User: How does a small protein grip a site that combines an exposed strand edge, a greasy face beside a helix, and a rim of mixed charges? The target is a Fur family ferric uptake regulator from Negativicutes.

Target: MNTSELREKLDGRYKLTRQRELIFHILNNYASHHLSAKDIYEIVHEQYPEIGLPTVYRTLELFSTLAVVQKLNMGDGCQRYVLYSLHHHHLICTACGKVIEIKGSLADTLDTAMNAMTDFSSLDFRLYIYGYCKDCQSKRNHSSLPRSPDQNTTSRSNVV

Starting minibinder: PPPRRRRRYENTVSLEFGDDDEEEEEELRRRLRLLLEAFGEVGDDASAFIDAIIEILRRYKLGGSPIQIKLEIELFRN

Structure prediction before any mutation:
């Protein structure tokens, strides 16, 4: 995602402030990483001490609402943020945090099958699969019961 | 911005899956169908979606603990 796409997401309703642009560039520069809000704050603070942690949180919430970023839950309750990509599906290792994007024919099959189920208009969906990757399985120290998986949670936000 | 520009639905299933046990696959298929039905009535293509998920799990060899499958749906209409 580039700055022009960010401006479209802001849709003239929200200004592209210096703070918002900075946080966007950090996310873009670290796109292969899965940064927490605290990680982003530490990077921001090194260069711009006047920007506080509450500003980082508010910007990330705005970006999540506008589909500029996606939230990833790591099973330990720690939320991470990546730039939003339409129809992205992720495999997440809950032991080491590795994220693998599902691409190619399998992703196409998922998207086609979801669209064919037809109960949704203008659908965008994302699949997240959490488990141990092969490397972590060989080192497995199954220390626990499943980490706080969210229960069957369906939520609807009616923003008007 | 128009009202109701987005609605967000989430659902999650957690189960053991990590070997070639046909009973575990059948249970996963059953659980995934229930997960999809929580978003509303699903058509005949639910099987294709479920097949794709199972292929992903086998190709990427996730396992070793209960897996968690989270499906998130956002509607972009108005």
């Amino acid at each position: 995602m580039n700055t022009s796409e960010l401006r479209e997401k802001l849709d003239g309703r929200y200004k592209l402030t210096r703070q918002r642009e900075l946080i966007f560039h950090i996310l873009n520069n670290y796109a292969s990483h899965h940064l927490s809000a605290k990680d982003i704050y530490e990077i921001v603070h090194e260069q711009y001490p006047e920007i506080g942690l509450p500003t980082v949180y508010r910007t990330l919430e705005l970006f999540s609402t506008l589909a500029v970023v996606q939230k990833l839950n790591m099973g330990d309750g720690c939320q991470r943020y990546v730039l939003y990509s339409l129809h992205h599906h992720h495999l997440i290792c809950t032991a080491c945090g590795k994220v693998i994007e599902i691409k190619g024919s399998l992703a196409d099959t998922l998207d086609t099958a979801m669209n064919a189920m037809t109960d949704f208009s203008s659908l965008d969906f994302r699949l997240y699969i959490y488990g141990y990757c092969k490397d972590c399985q060989s080192k497995r120290n199954h220390s626990s019961l499943p980490r706080s998986p969210d229960q069957n949670t369906t939520s609807r936000s009616n923003v008007v | 911005p128009p009202p109701r520009r987005r609605r967000r639905y989430e659902n999650t299933v957690s189960l053991e899956f990590g070997d070639d046990d046909e009973e575990e696959e059948e249970e996963l298929r059953r659980r995934l169908r229930l997960l999809l039905e929580a978003f509303g009535e699903v058509g005949d293509d639910a099987s294709a979606f479920i097949d794709a998920i199972i292929e992903i799990l086998r190709r990427y060899k996730l396992g070793g603990s209960p897996i968690q499958i989270k499906l998130e749906i956002e509607l972009f209409r108005n």

Reply: It needs backbone hydrogen bonds and complementary side chains. The binder's second strand pairs along target Ser122 to Tyr130, while its second helix covers target Leu106, Leu110 and Met114. All structures and outcomes here are computed, not measured. Each variant is compared with the parent, the best binder so far.

User: Do D44R and Q68T make the binder less effective?

Reply: No, it is predicted to be more effective, and both carry forward. Binder loop residue Asp44 has no steady partner, whereas Arg44 forms a salt bridge with target Asp119 and a backbone hydrogen bond with target Met117. Binder Thr68 keeps the strand pairing with target Tyr130. The credit cannot be divided.

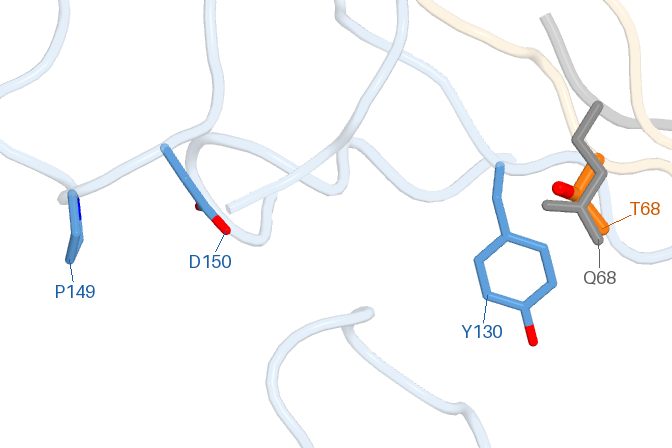
Q68T near target Tyr130, with the old side chain gray, the new one orange and target residues blue. Throughout, dashed lines are the polar contacts of just the one model drawn; the text follows the consensus of the predictions, so the two can differ.

User: What's the likely effect of E16D, R59E and L62Q?

Reply: Likely no real change, so the parent stays. Binder position 16 lies outside the interface, Glu59 still meets target Leu106, and Gln62 still meets target Leu91 and Gly131, suggesting room for polar groups.

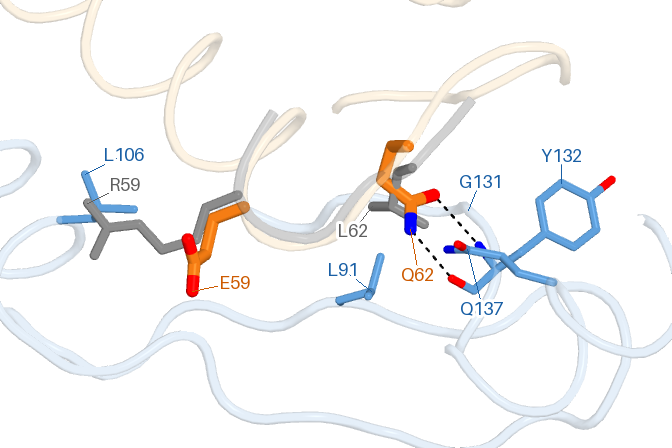
L62Q and R59E near target Leu91, Leu106 and Gly131, with the old binder overlaid on the new pose.

User: Which way do K70Y and L71F shift affinity?

Reply: Downward, in the prediction. Binder Tyr70 preserves the strand's contacts with target Tyr128, but binder Phe71 trades target Met114 for Leu127, which binder Ile53 stops touching. The ring may crowd the core.

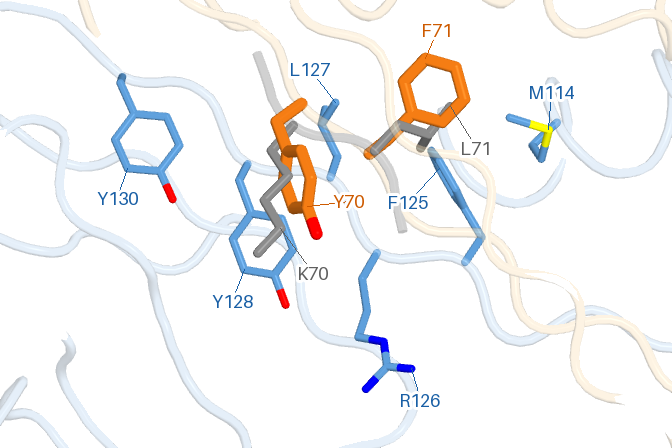
K70Y and L71F beside target Met114, Phe125, Leu127 and Tyr128.

User: Are L75D and F76M bad news for binding?

Reply: No, the predicted news is neutral, and the parent stays. The binder's strand end loses contact with target Phe120 and a backbone bond to target Ser122. Binder Arg77 reaches that phenylalanine instead, perhaps compensating.

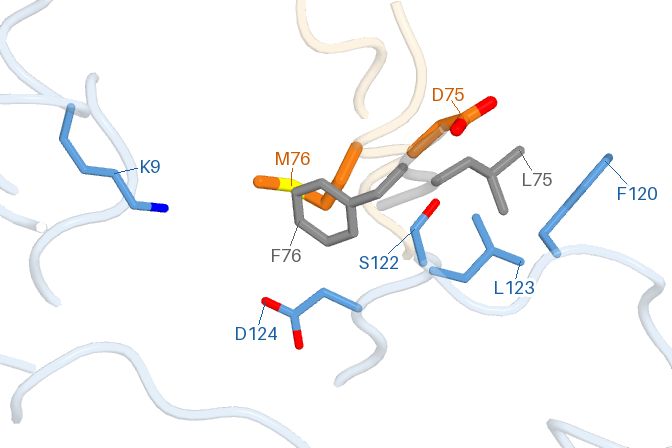
F76M and L75D near target Phe120, Ser122 and Leu123.

User: After A38P, R44D and T68Q, does the binder attach better?

Reply: No, it is expected to attach about as before, so none is kept. Binder Pro38 makes no contact, Gln68 stays paired, and Asp44 loses the bridge to target Asp119. Undoing the earlier substitutions costs surprisingly little, possibly because binder Asp45, Ile69 and Leu71 gain contacts.

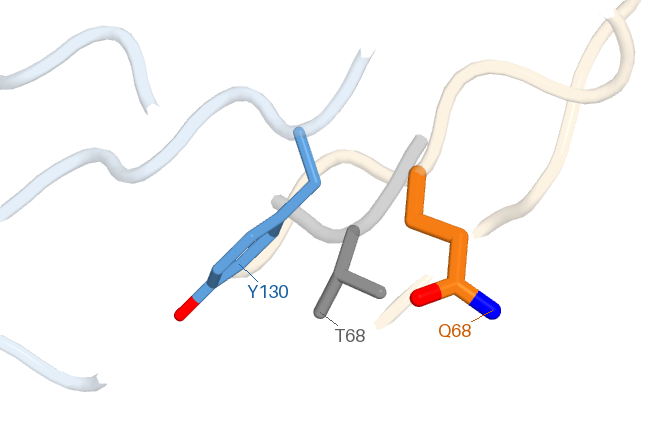
T68Q beside target Tyr130.

User: Do R59F, I67V and E74D render the binder less effective?

Reply: No, predicted binding improves, making this the parent. In the binder's strand, Glu74 sits near the like charge of target Asp124; the shorter Asp74 avoids it and engages target Arg126 and Tyr84. Binder Phe59 offers target Leu106 a hydrophobic ring and may also contribute, while binder Val67 only grazes the target.

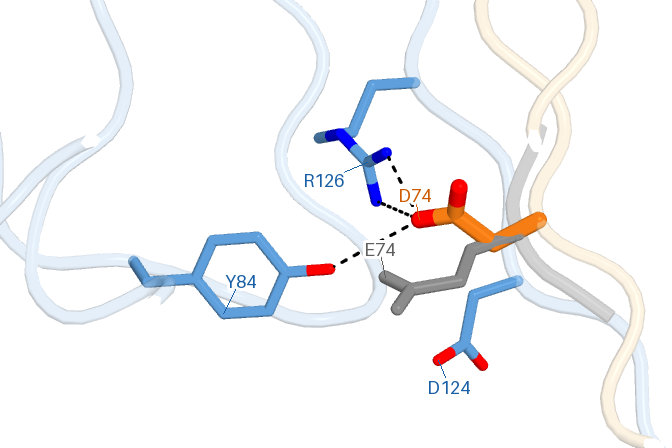
E74D among target Tyr84, Asp124 and Arg126.

User: What's the likely effect of A46T, V67L and L71T?

Reply: A predicted loss in binding. Binder Thr46 and Leu67 gain contact with target Met117 and Ile129, respectively, but binder Thr71 no longer reaches target Met114. A small polar side chain probably suits this greasy spot poorly.

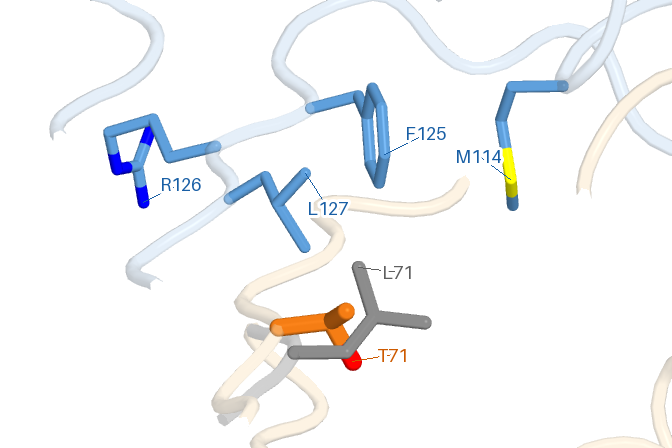
L71T near target Met114 and Phe125.

User: Predict how D45E and K70S shift affinity.

Reply: Downward; modelled affinity drops. Binder Ser70 keeps its backbone bond but lacks lysine's long chain to lie against target Tyr128. Binder Glu45 gains contact with target Ala116 and Met117, yet its loop loses backbone bonds to that methionine. Either loss could matter.

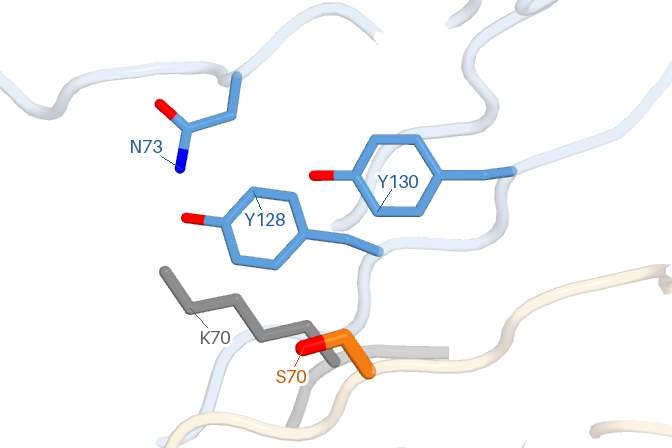
K70S beside target Tyr128 and Tyr130.

User: Are Y60N and L62F bad news?

Reply: No, they are computed to be neutral, and neither is kept. Binder Asn60 gives up the tyrosine's contacts with target Ile100 and Leu106, while binder Phe62 spreads onto target Ile92, Cys93, Tyr130 and Cys133. These changes may cancel.

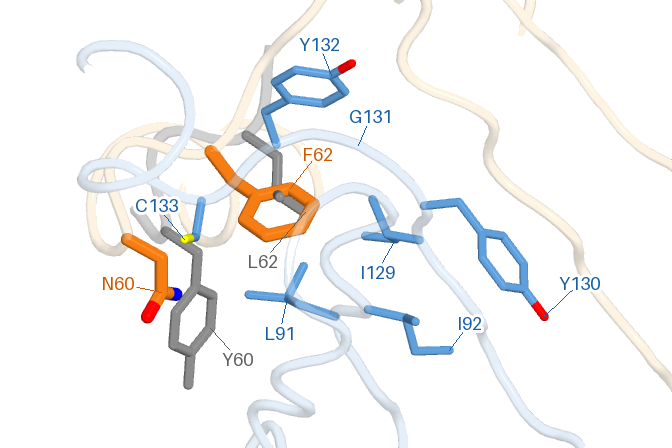
L62F and Y60N near target Leu91, Ile92 and Tyr132.

User: Does the binder attach better after S65I and E72D?

Reply: No, it is predicted to attach less well. Binder Ile65 still rests against target Tyr132. Binder Asp72 keeps the salt bridge with target Arg126 but loses glutamate's hydrogen bond and packing with target Tyr128, suggesting that reach matters alongside charge.

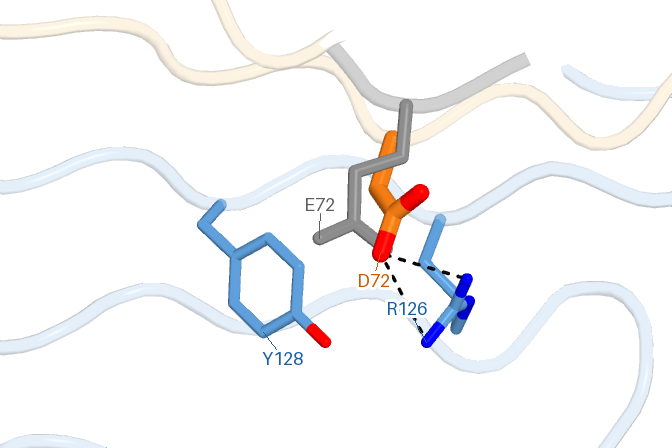
E72D beside target Arg126 and Tyr128.

User: Do R6H and I56W make the binder less effective?

Reply: Yes, less effective in the prediction. Binder position 6 is marginal either way. On the helix, Trp56 reaches target His89 and Leu127, but binder Phe59 and Tyr60 lose target Leu106, as though the bulky indole props them away.

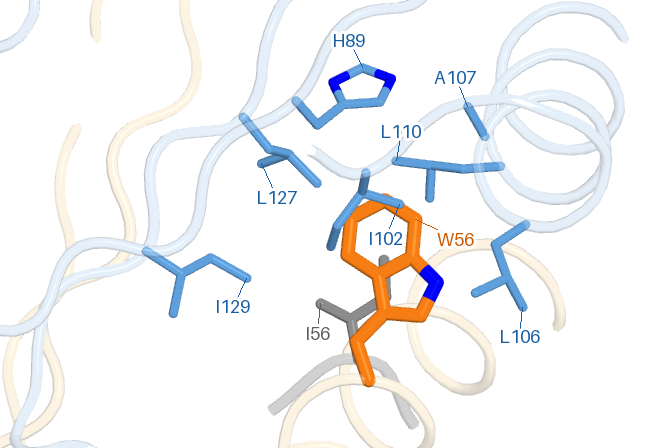
I56W among target His89, Ile102, Leu106 and Leu110.

User: What's the likely effect of F59L, S65L and L75E?

Reply: A loss in binding is expected. Binder Leu65 adds contact with target Arg140, but binder Leu59 only brushes target Leu106, and binder Glu75 leaves target Phe120. Thinner hydrophobic coverage may be responsible, although an earlier variant tolerates aspartate at 75.

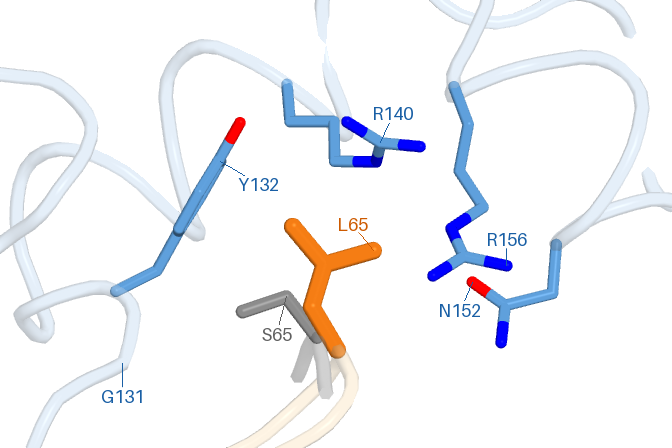
S65L near target Tyr132 and Arg140.

User: In which direction do R8F, E41K and D74Q move affinity?

Reply: Neither; predicted affinity holds, and the parent stays. Binder Gln74 loses the links to target Arg126 and Tyr84, while R8F removes a positive charge near that arginine, possibly offsetting the cost. Binder Lys41 still touches target Phe120.

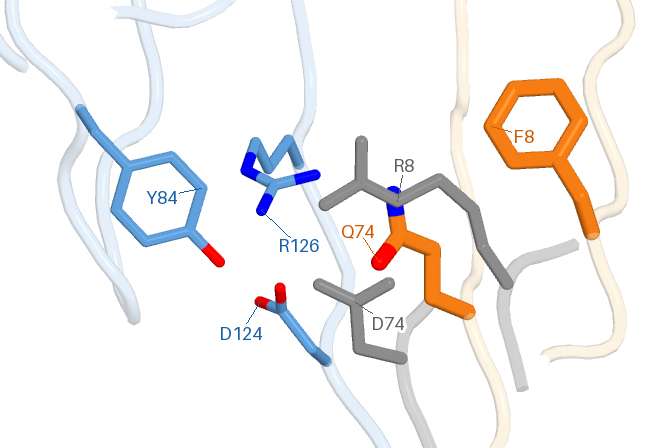
D74Q and R8F near target Tyr84, Asp124 and Arg126.

User: Are D19Y, A46V and A52R bad news for binding?

Reply: No, modelled binding is about level, so none carries forward. Binder Tyr19 has no steady partner. On the helix, Val46 settles against target Met117, and Arg52 retains alanine's contacts with target Thr109 and Leu110, suggesting space for a longer chain.

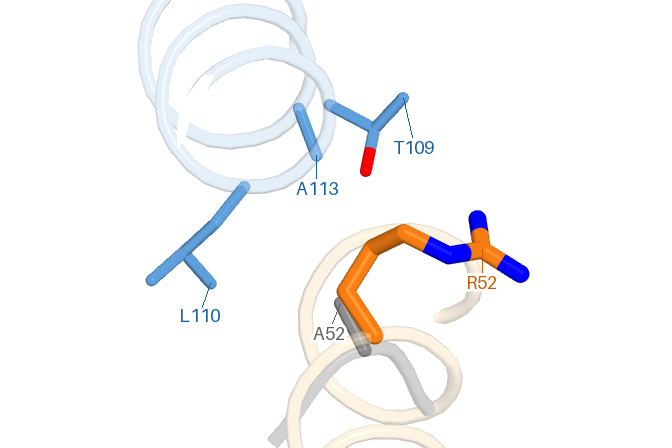
A52R beside target Thr109, Leu110 and Ala113.

User: With R44D, T68E and D74E, does it attach better?

Reply: No, predicted attachment weakens. The binder loses salt bridges to target Asp119 and Arg126, along with side-chain contact to target Tyr130, and its Glu74 again approaches target Asp124. Poorer charge matching is a plausible cause.

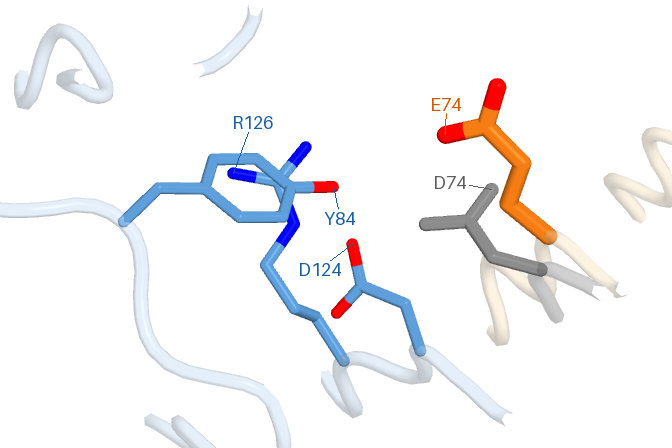
D74E among target Tyr84, Asp124 and Arg126.

User: Do A46N, L62N and I69P render the binder less effective?

Reply: Yes, far less effective by prediction. No reliable bound arrangement emerges, so the new contacts are unknown. In the parent, Leu62 and Ile69 both touch target Ile129. Proline lacks a backbone NH and may distort the binder's strand, while the asparagines put polar groups by greasy surfaces.

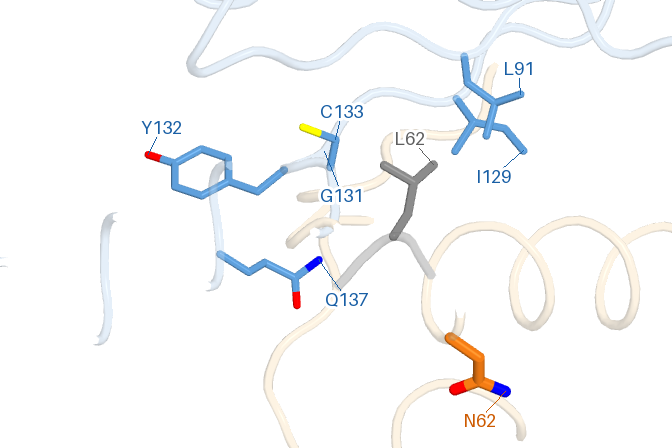
L62N near target Leu91 and Ile129, with the variant overlaid on the parent's pose.

User: What's the likely effect of E41R, F49W and K61Y?

Reply: A computed loss in binding. Binder Arg41 gains a bridge to target Asp119, but the helix's Trp49 trades target Phe125 for Leu127, and binder Ile73 loses target Met114, perhaps through crowding. Binder Tyr61 also forfeits lysine's contact with target Lys134 and hydrogen bond to target Gln137.

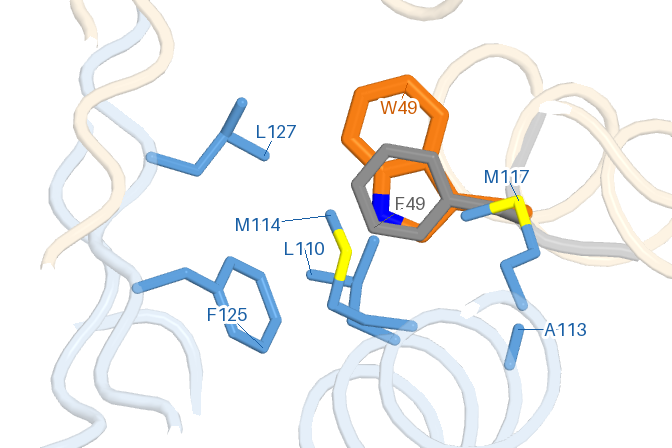
F49W among target Leu110, Met114, Phe125 and Leu127.

User: Predict the direction in which A46M and F76L shift affinity.

Reply: Neither; affinity is expected to stay similar, and the parent remains. Binder Met46 makes fuller contact with target Met117, while binder Leu76 keeps target Asp124 but loses target Ser122. The strand's end again seems forgiving.

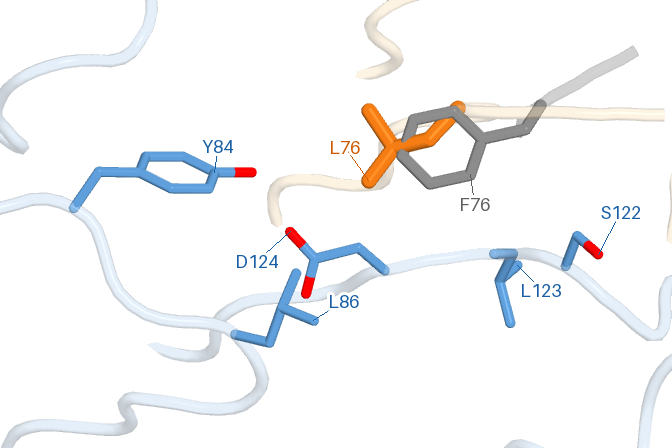
F76L near target Ser122 and Asp124.

User: Are A38G, E55D and S65Q bad news?

Reply: No, good news: predicted binding rises, and all are kept. Binder Gln65 adds a hydrogen bond to the backbone of target Tyr132, plausibly through its longer polar reach. Binder Asp55 draws back from target Leu106, and binder Gly38 makes no contact. Packing also shifts elsewhere, so no single substitution earns the credit.

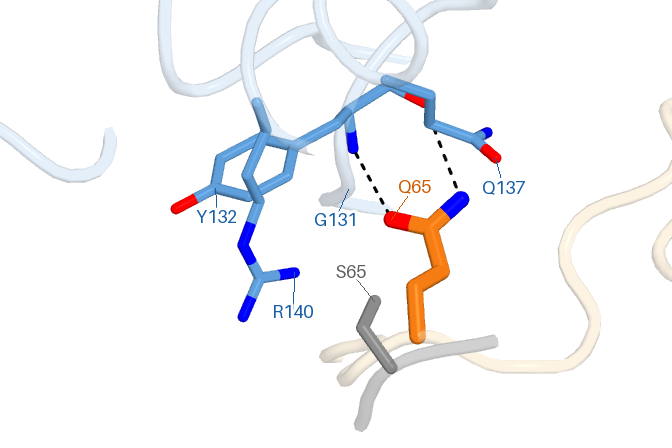
S65Q near target Tyr132 and Gln137, with the old binder overlaid on the new pose.

User: Which design comes out best, and what does this target want?

Reply: The best carries A38G, D44R, E55D, R59F, S65Q, I67V, Q68T and E74D. It is predicted to bind far better than the start, with a confidently modelled interface.

Final minibinder: PPPRRRRRYENTVSLEFGDDDEEEEEELRRRLRLLLEGFGEVGRDASAFIDAIIDILRFYKLGGQPVTIKLEIDLFRN

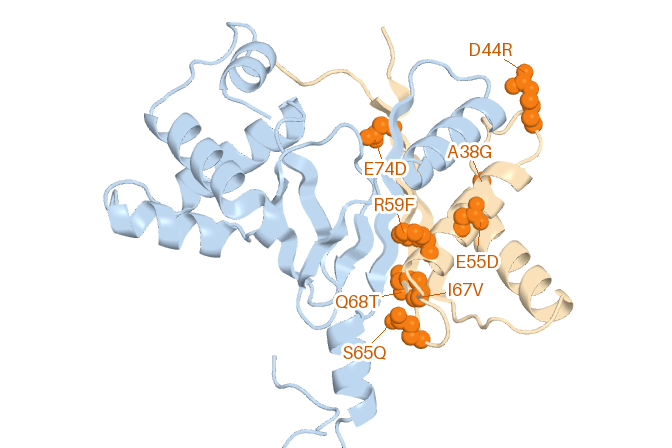
The final complex, with the target pale blue, the binder pale orange and side chains that differ from the start as orange spheres.

The predictions favor an unbroken binder strand paired along target Ser122 to Tyr130, beside a snug hydrophobic core of binder Phe49, Ile56, Ile69, Leu71 and Ile73. Binder Phe59 extends that cover over target Leu106, and the long chains of binder Lys70 and Glu72 lie against target Tyr128.

At the rim, they favor binder Arg44 opposite target Asp119, the short acid Asp74 opposite target Arg126, and the polar Gln65 by target Tyr132. These preferences are inferred from grouped substitutions, and some variants lose Arg44 or Asp74 without clear cost. Binder positions 52 and 76 appear tolerant.

The predictions disfavor variants with tryptophan at binder position 49 or 56, phenylalanine or threonine at 71, or shortened side chains at 70 or 72. Most of all, they disfavor a strand proline combined with polar substitutions against the greasy face.